Scientist: The site is a largely helical patch on a MerR family transcriptional regulator from Moraxella osloensis, where arginines and a lysine lie among acidic side chains and exposed leucines. How does a nanobody satisfy those charges while covering the greasy parts?

The target is: MNINEVAKLTELSPRQIRDYEKLGLLQTIQRTDSGYRVFSDTQLQRLKFIKHARDVGFSLAQIEALLALQDNKERSNAQVKALTRNHIDELSDKIHKMHCLHPADGG

The starting nanobody is: EVQLVESGGGLVQPGGSLRLSCAASGRTFDGLSMGWYRQAPGKGRELVAGIRGDGGGTGYADSVKGRFTISRDNAKNTLYLQMNSLRPEDTAVYYCAFGVGADDDSFDLPDAYWGQGTLVTVSS

The predicted pose of the binder on its target:
């Protein structure tokens, strides 16, 4: 998925998407041999989360904190998956359901 | 954690000069759009000066053109605002910001990290 397709799906401009990448808020983006960005479905969903959080009034610092919390849950889930497959999805669901977006006063 | 700390504000007479500094920690400024905003009492926050992250230069509000100069020092991770020929209407809290730039024609930052502000008072 190229940057123009992602921009349409997220209602972010290509410039804004590049700036979120520069801030380190997107995981490593792959590139073609010609240097064009290739976005994964995970990165698309991450950008949709950023867009939604921005639209409901979260500051960039709050968005960064929410993404860091999500990344810690995903890292923990990957580590547990090697031990017990049948329980991993249930634990992940409970962790993610405790993850909560609240409207906050501006930062 | 990203932190921005402004300094250099104070009381100055009309026609005077001040230099504001904004030191950042937690991330570097390299490649990012940056700006100075101000908020006068009872008014909204307005863009004063901006630097584009893509090397596309600087921009200024019409009210400060020719009087204010924005610059950056990447080695010190610090943004500056040189304010010359200050006027009473420049009285405000000045905030530094960096983050996500707007579309190509704007120096505004639709999504940014913000400092706590430094007060500039221009009075006789």
């Amino acid at each position: 998925m190229n940057i123009n397709e992602v921009a349409k799906l997220t209602e972010l401009s290509p410039r804004q998407i590049r700036d979120y990448e520069k801030l380190g808020l997107l995981q490593t983006i792959q590139r073609t041999d010609s240097g064009y960005r290739v976005f994964s479905d995970t990165q698309l969903q991450r950008l949709k989360f950023i867009k939604h959080a921005r639209d409901v009034g979260f500051s960039l610092a709050q968005i960064e904190a929410l993404l860091a919390l999500q990344d810690n849950k995903e890292r923990s889930n990957a580590q547990v998956k090697a031990l017990t497959r049948n329980h991993i999805d249930e634990l992940s669901d409970k962790i993610h359901k405790m993850h909560c977006l609240h409207p906050a006063d501006g930062g | 954690e990203v932190q921005l700390v402004e300094s250099g504000g104070g009381l100055v007479q009309p026609g005077g000069s001040l230099r504001l500094s904004c030191a950042a920690s937690g991330r570097t400024f390299d490649g990012l759009s940056m700006g100075w905003y101000r908020q006068a009492p009872g008014k909204g926050r307005e863009l004063v000066a901006g630097i584009r992250g893509d090397g596309g230069g600087t921009g200024y509000a019409d009210s400060v053109k020719g009087r204010f100069t924005i610059s950056r020092d990447n080695a010190k991770n610090t943004l500056y605002l040189q304010m010359n020929s200050l006027r009473p209407e420049d009285t405000a809290v000045y905030y530094c910001a960096f983050g996500v730039g707007a579309d190509d024609d704007s120096f505004d930052l639709p999504d940014a990290y913000w400092g706590q502000g430094t007060l500039v008072t221009v009075s006789s």

Colleague: In the starting model, its CDR1 and CDR2 loops meet target R15, K22 and L23, while CDR3 stretches from target S13 to L60 and E64. Numbering is sequential along each chain, with no antibody scheme. The structures are predictions, and every change in binding is a computational model's assessment of them, not a measurement.

Scientist: Call the best design so far the reference, and build each mutant on it. What do D111->F and Y113->R do in CDR3?

Colleague: The mutant scores far below the starting reference. Binder D111 hydrogen-bonds to target Y20 and the L60 backbone, while binder Y113 lies against target L60 and A61 and bonds to E64. Phenylalanine cannot make the aspartate's bonds, a plausible cost, but the mutant has no reliable pose to inspect.

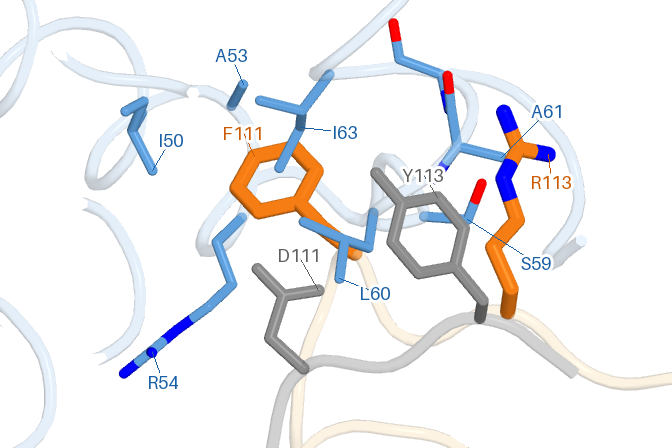
D111->F and Y113->R are overlaid on the earlier pose near target R54, L60 and A61, with old side chains gray, new ones orange and target residues blue. The close-ups each come from a single predicted structure, whose polar contacts are dashed; some don't hold up in repeat predictions, and the text doesn't count them.

Scientist: What about A102->Y and A112->Y, in the same loop?

Colleague: That pair is far inferior by the score. Binder A102 bonds to target R15 through its backbone, and binder A112 just grazes target L60. There may be too little room for rings, though the model cannot place this mutant confidently.

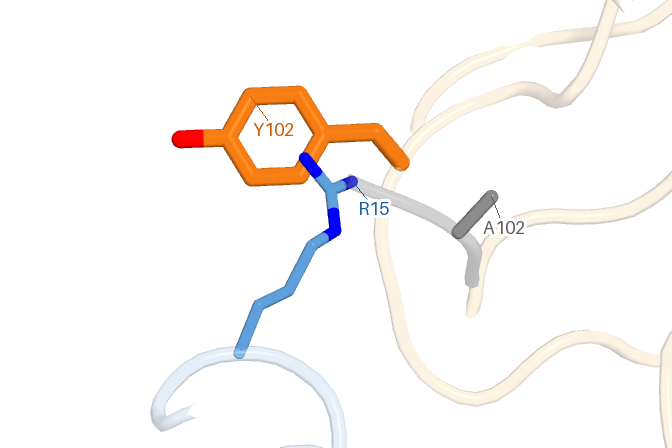
A102->Y is overlaid on the earlier pose beside target R15.

Scientist: And R27->Y in CDR1 with D111->G?

Colleague: It scores far below the reference. Binder R27 forms a salt bridge with target E64 and a hydrogen bond to the target's L23 backbone. Tyrosine lacks the charge, and glycine removes the side chain at 111. Either loss could matter, and the resulting pose is uncertain.

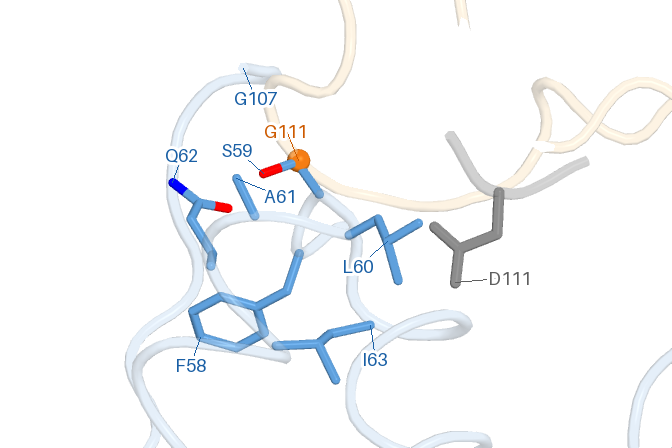
D111->G is overlaid on the earlier pose near target S59, L60 and A61.

Scientist: How do V100->Q and D103->L fare in CDR3?

Colleague: By the score, they are much inferior. Binder V100 nestles against target Q16, D19 and Y20, and binder D103 hydrogen-bonds to target S13. Glutamine makes a packing position polar, and leucine's side chain cannot hydrogen-bond. Without a dependable structure, both explanations remain inferences.

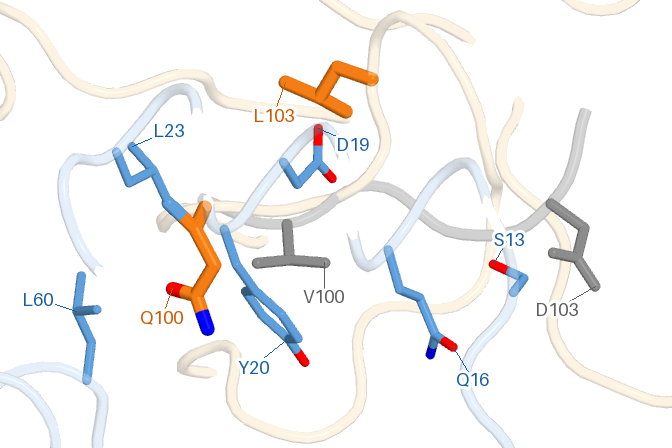
V100->Q and D103->L are shown with target S13, Q16, D19 and Y20.

Scientist: Take S33->I in CDR1 with A112->G.

Colleague: That scores below the reference. Isoleucine lacks the hydroxyl that lets binder S33 bond to target R15, and glycine may loosen CDR3 beside target L60. The new contacts cannot be read with confidence.

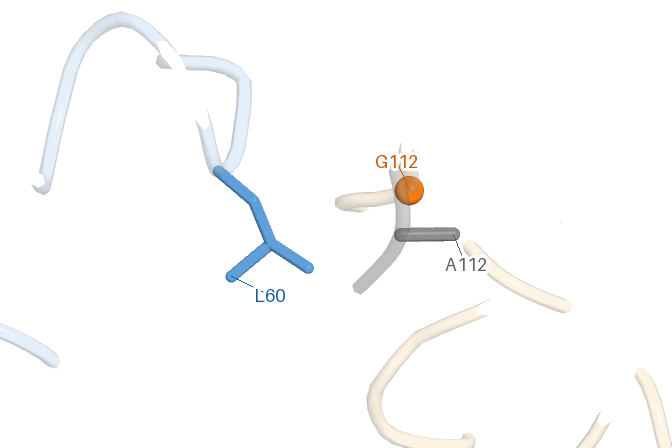
A112->G is shown beside target L60.

Scientist: What of G31->L in CDR1 and P110->I in CDR3?

Colleague: This mutant scores far above the start and becomes the reference. Binder G31's backbone bond to target K22 gives way to leucine packing against that lysine. Where binder P110 only brushes target Q16, isoleucine rests against both Q16 and R54. Such long polar side chains have carbon stems that a hydrophobic neighbor can cover, which may explain the gain, although neither edit is isolated.

Other contacts shift too. Binder S33 gains a bond to target D19, and binder D54 a salt bridge to target K22. The binder's A102 backbone trades target R15 for S13, which binder D103 releases.

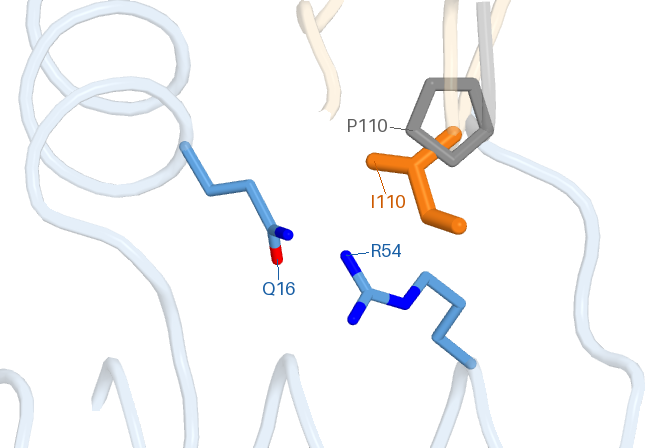
P110->I is shown with target Q16 and R54.

Scientist: With L31 and I110 carried forward, what do R27->F and D103->Q do?

Colleague: They score far below the new reference, with no trustworthy pose. Binder D103 now makes only glancing contact, so suspicion falls on R27: phenylalanine might cover target L23 but cannot pair with target E64. The paired edit leaves that unproven.

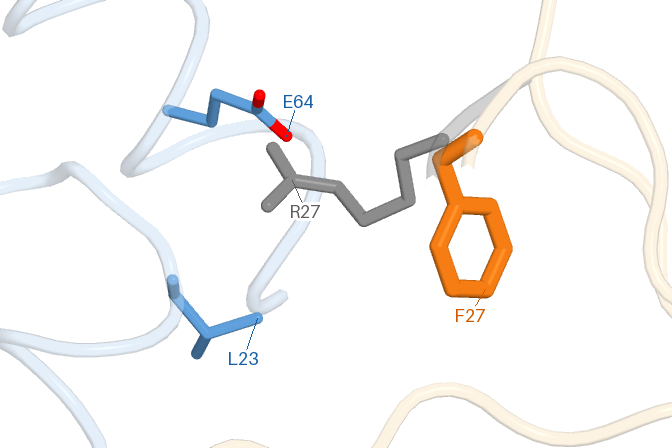
R27->F is overlaid on the earlier pose near target L23 and E64.

Scientist: And S33->F with I110->V?

Colleague: It is superior by the score, so both edits join the reference. Binder residue 33 gives up its bond to target D19 and lays a ring against target R15, a suitable partner given arginine's flat, charged end. Binder V110 still reaches target Q16 and R54. Meanwhile binder D111 adds packing against target Y20, and binder R52 no longer sits close to the like charge of target R15. Better packing and less repulsion may both contribute.

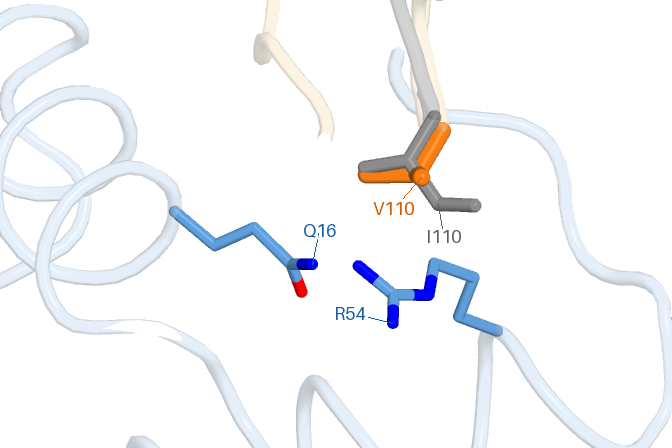
I110->V is shown with target Q16 and R54.

Scientist: Now on L31, F33 and V110, how about A102->Y and A112->I?

Colleague: The mutant falls far below the reference in score. The binder's A102 backbone now bonds to target S13 and Q16, while binder A112 skims target L60. Added bulk could displace the loop, but where it would settle is unclear.

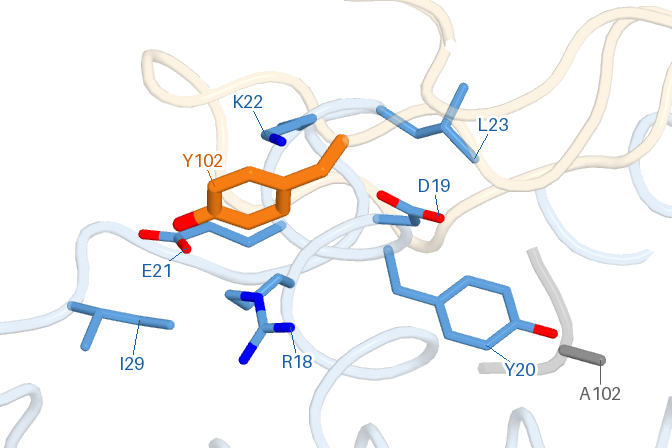
A102->Y is overlaid on the earlier pose near target R18, D19 and K22.

Scientist: What happens with D104->N and D111->S, both in CDR3?

Colleague: The result is far inferior by the score. In the reference, binder D104 forms salt bridges with target R15 and R18. Asparagine removes that charge, and serine at 111 may be too short to link target Y20 and L60. No firm pose emerges to confirm either idea.

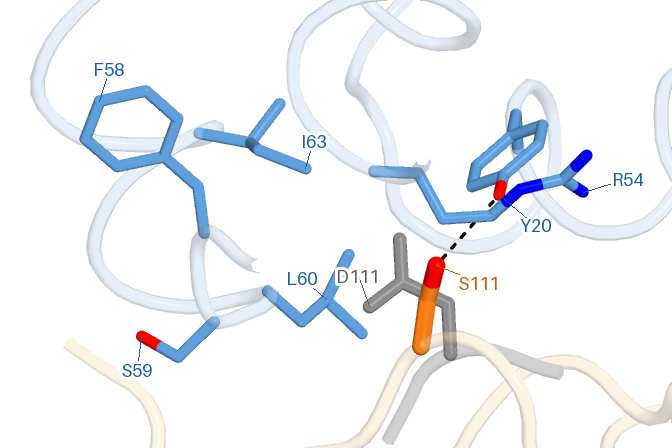
D111->S is shown with target Y20, R54 and L60.

Scientist: And D104->E with V110->L?

Colleague: It scores far below the reference. Binder L110 still touches target Q16 and R54, but binder E104 merely lies against target R15, without either salt bridge. Binder D54 loses target K22, binder A102 loses target S13, and binder R52 is near target R15 again. A few contacts appear, including one from the binder's G101 backbone to target Q16, but they apparently do not compensate. Even conservative edits can rearrange an interface.

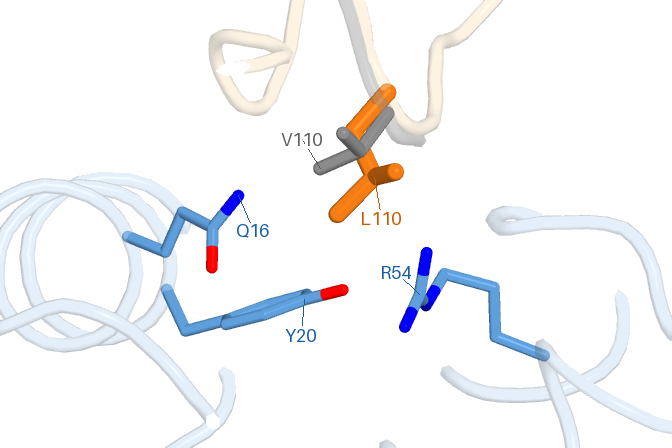
V110->L is shown with target Q16, Y20 and R54.

Scientist: What about F98->V and Y113->Q, at the two ends of CDR3?

Colleague: By the score that mutant is much inferior, and its placement is unresolved. Glutamine removes the ring that binder Y113 sets against target L60 and A61. Binder F98 has no consistent target contact in this reference, though it might support the loop.

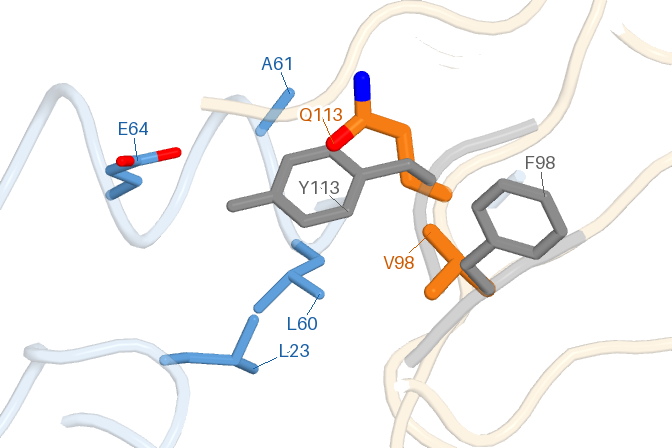
Y113->Q and F98->V are overlaid on the earlier pose near target L23, L60, A61 and E64.

Scientist: Consider L32->F in CDR1 with D54->R in CDR2.

Colleague: Together they score far below the reference. Binder L32 sits against target L23, and binder D54 pairs with target R15 and K22. An arginine would presumably repel both, and the ring may crowd the target leucine, but the predicted geometry is too uncertain to tell.

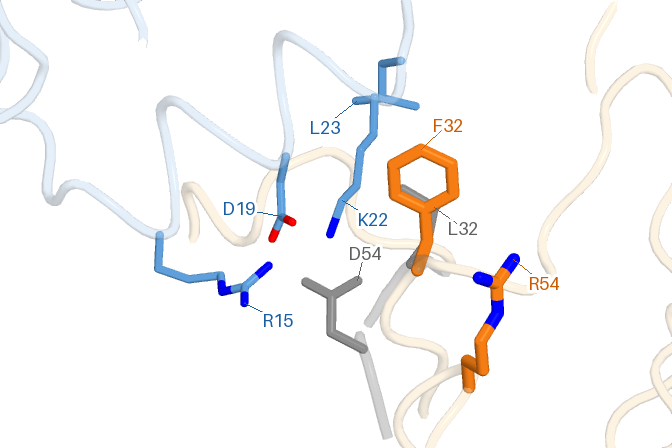
L32->F and D54->R are overlaid on the earlier pose near target R15, K22 and L23.

Scientist: How does D104->E do alongside D111->N?

Colleague: It is far inferior by the score. Here binder E104 keeps both salt bridges, so glutamate does not necessarily break them. Binder N111 retains the packing and the bond to target Y20, losing only the bond to the target's L60 backbone. That bond may be important, but the contacts do not fully explain so large a drop.

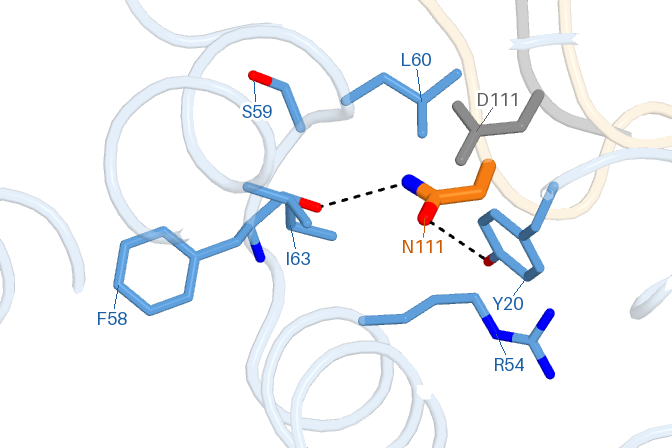
D111->N is shown with target Y20, R54 and L60.

Scientist: And R27->S with A102->F?

Colleague: This one scores far below the reference and finds no convincing pose. Serine cannot reproduce binder R27's reach across target L23 and E64, and a ring at 102 may disturb the backbone bonds to target S13 and Q16.

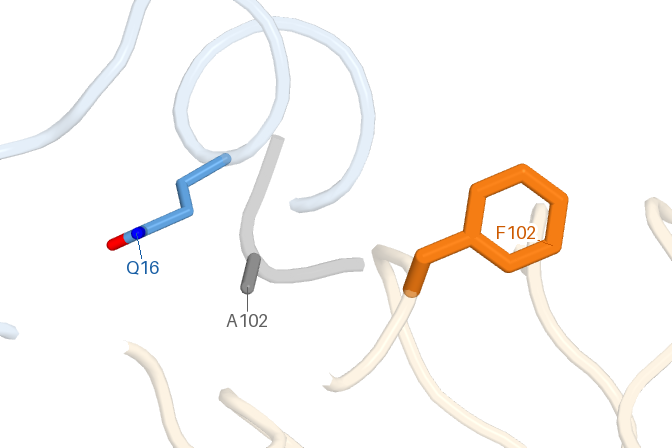
A102->F is overlaid on the earlier pose beside target Q16.

Scientist: What do L31->R and D103->G give?

Colleague: They give a mutant inferior by the score. Binder L31 only brushes target K22 in this reference. R31 bonds to that lysine through its backbone, but binder D54 loses its salt bridge there, perhaps because of the added positive charge. Binder residue 103 hardly touches the target either way.

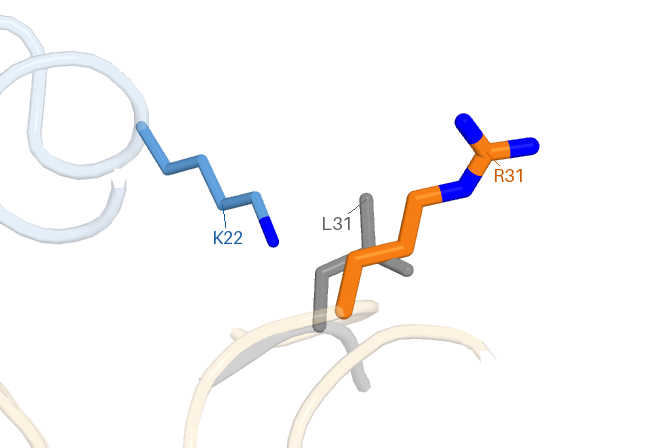
L31->R is shown beside target K22.

Scientist: What about G99->A and D104->R in CDR3?

Colleague: They score far below the reference. Arginine replaces the acid facing target R15 and R18, so repulsion is a likely cause. Binder G99 lies at the edge of contact with target D19 and L60, and without a reliable pose the added methyl's effect is unknown.

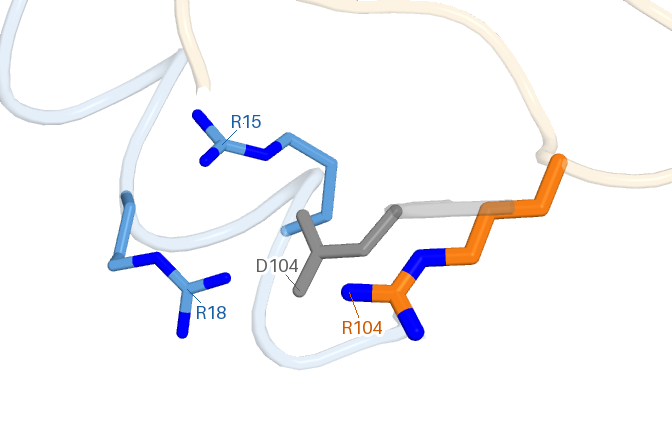
D104->R is overlaid on the earlier pose near target R15 and R18.

Scientist: And D111->S with A112->Y?

Colleague: That pair is much inferior by the score. Serine probably cannot maintain binder D111's contacts with target Y20, R54 and L60, and tyrosine adds bulk next door. The model leaves their arrangement in doubt.

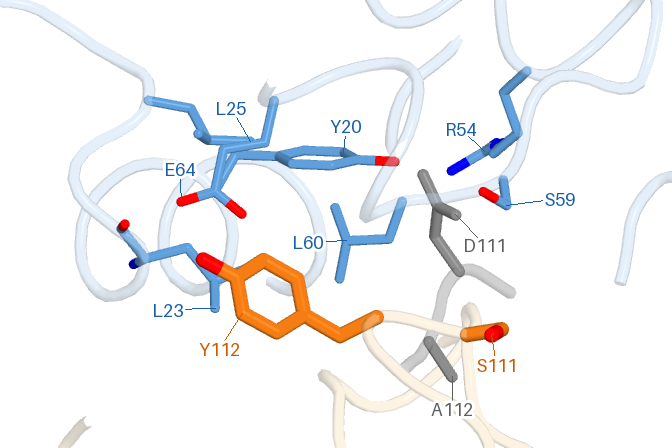
D111->S and A112->Y are overlaid on the earlier pose near target Y20, R54 and L60.

Scientist: Which design is best overall?

Colleague: The one carrying G31->L, S33->F and P110->V. It scores far above the start, and its predicted interface is confident.

Its sequence is: EVQLVESGGGLVQPGGSLRLSCAASGRTFDLLFMGWYRQAPGKGRELVAGIRGDGGGTGYADSVKGRFTISRDNAKNTLYLQMNSLRPEDTAVYYCAFGVGADDDSFDLVDAYWGQGTLVTVSS

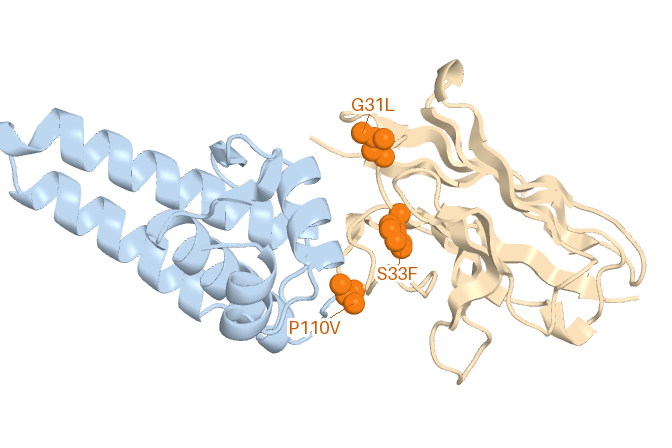
The final complex is shown with the target pale blue, the binder pale orange and side chains that differ from the start as orange spheres.

Scientist: So what does this target want from a binder?

Colleague: The predictions favor matched charges: binder D54 facing target R15 and K22, binder D104 facing target R15 and R18, and binder R27 facing target E64. They also favor aspartate at binder 111, linking target Y20 to the L60 backbone. Around these sits the packing, with binder L32 on target L23, binder V100 on target Y20, and binder Y113 on target L60 and A61. The gains come with leucine at binder 31, an aromatic ring at 33, and valine or isoleucine at 110.

Because the edits come in pairs, each position's share is inferred. Still, the predictions favor keeping binder 102 and 112 as alanines, and they argue against removing R27's charge or Y113's ring, or neutralizing, reversing or lengthening the interface aspartates.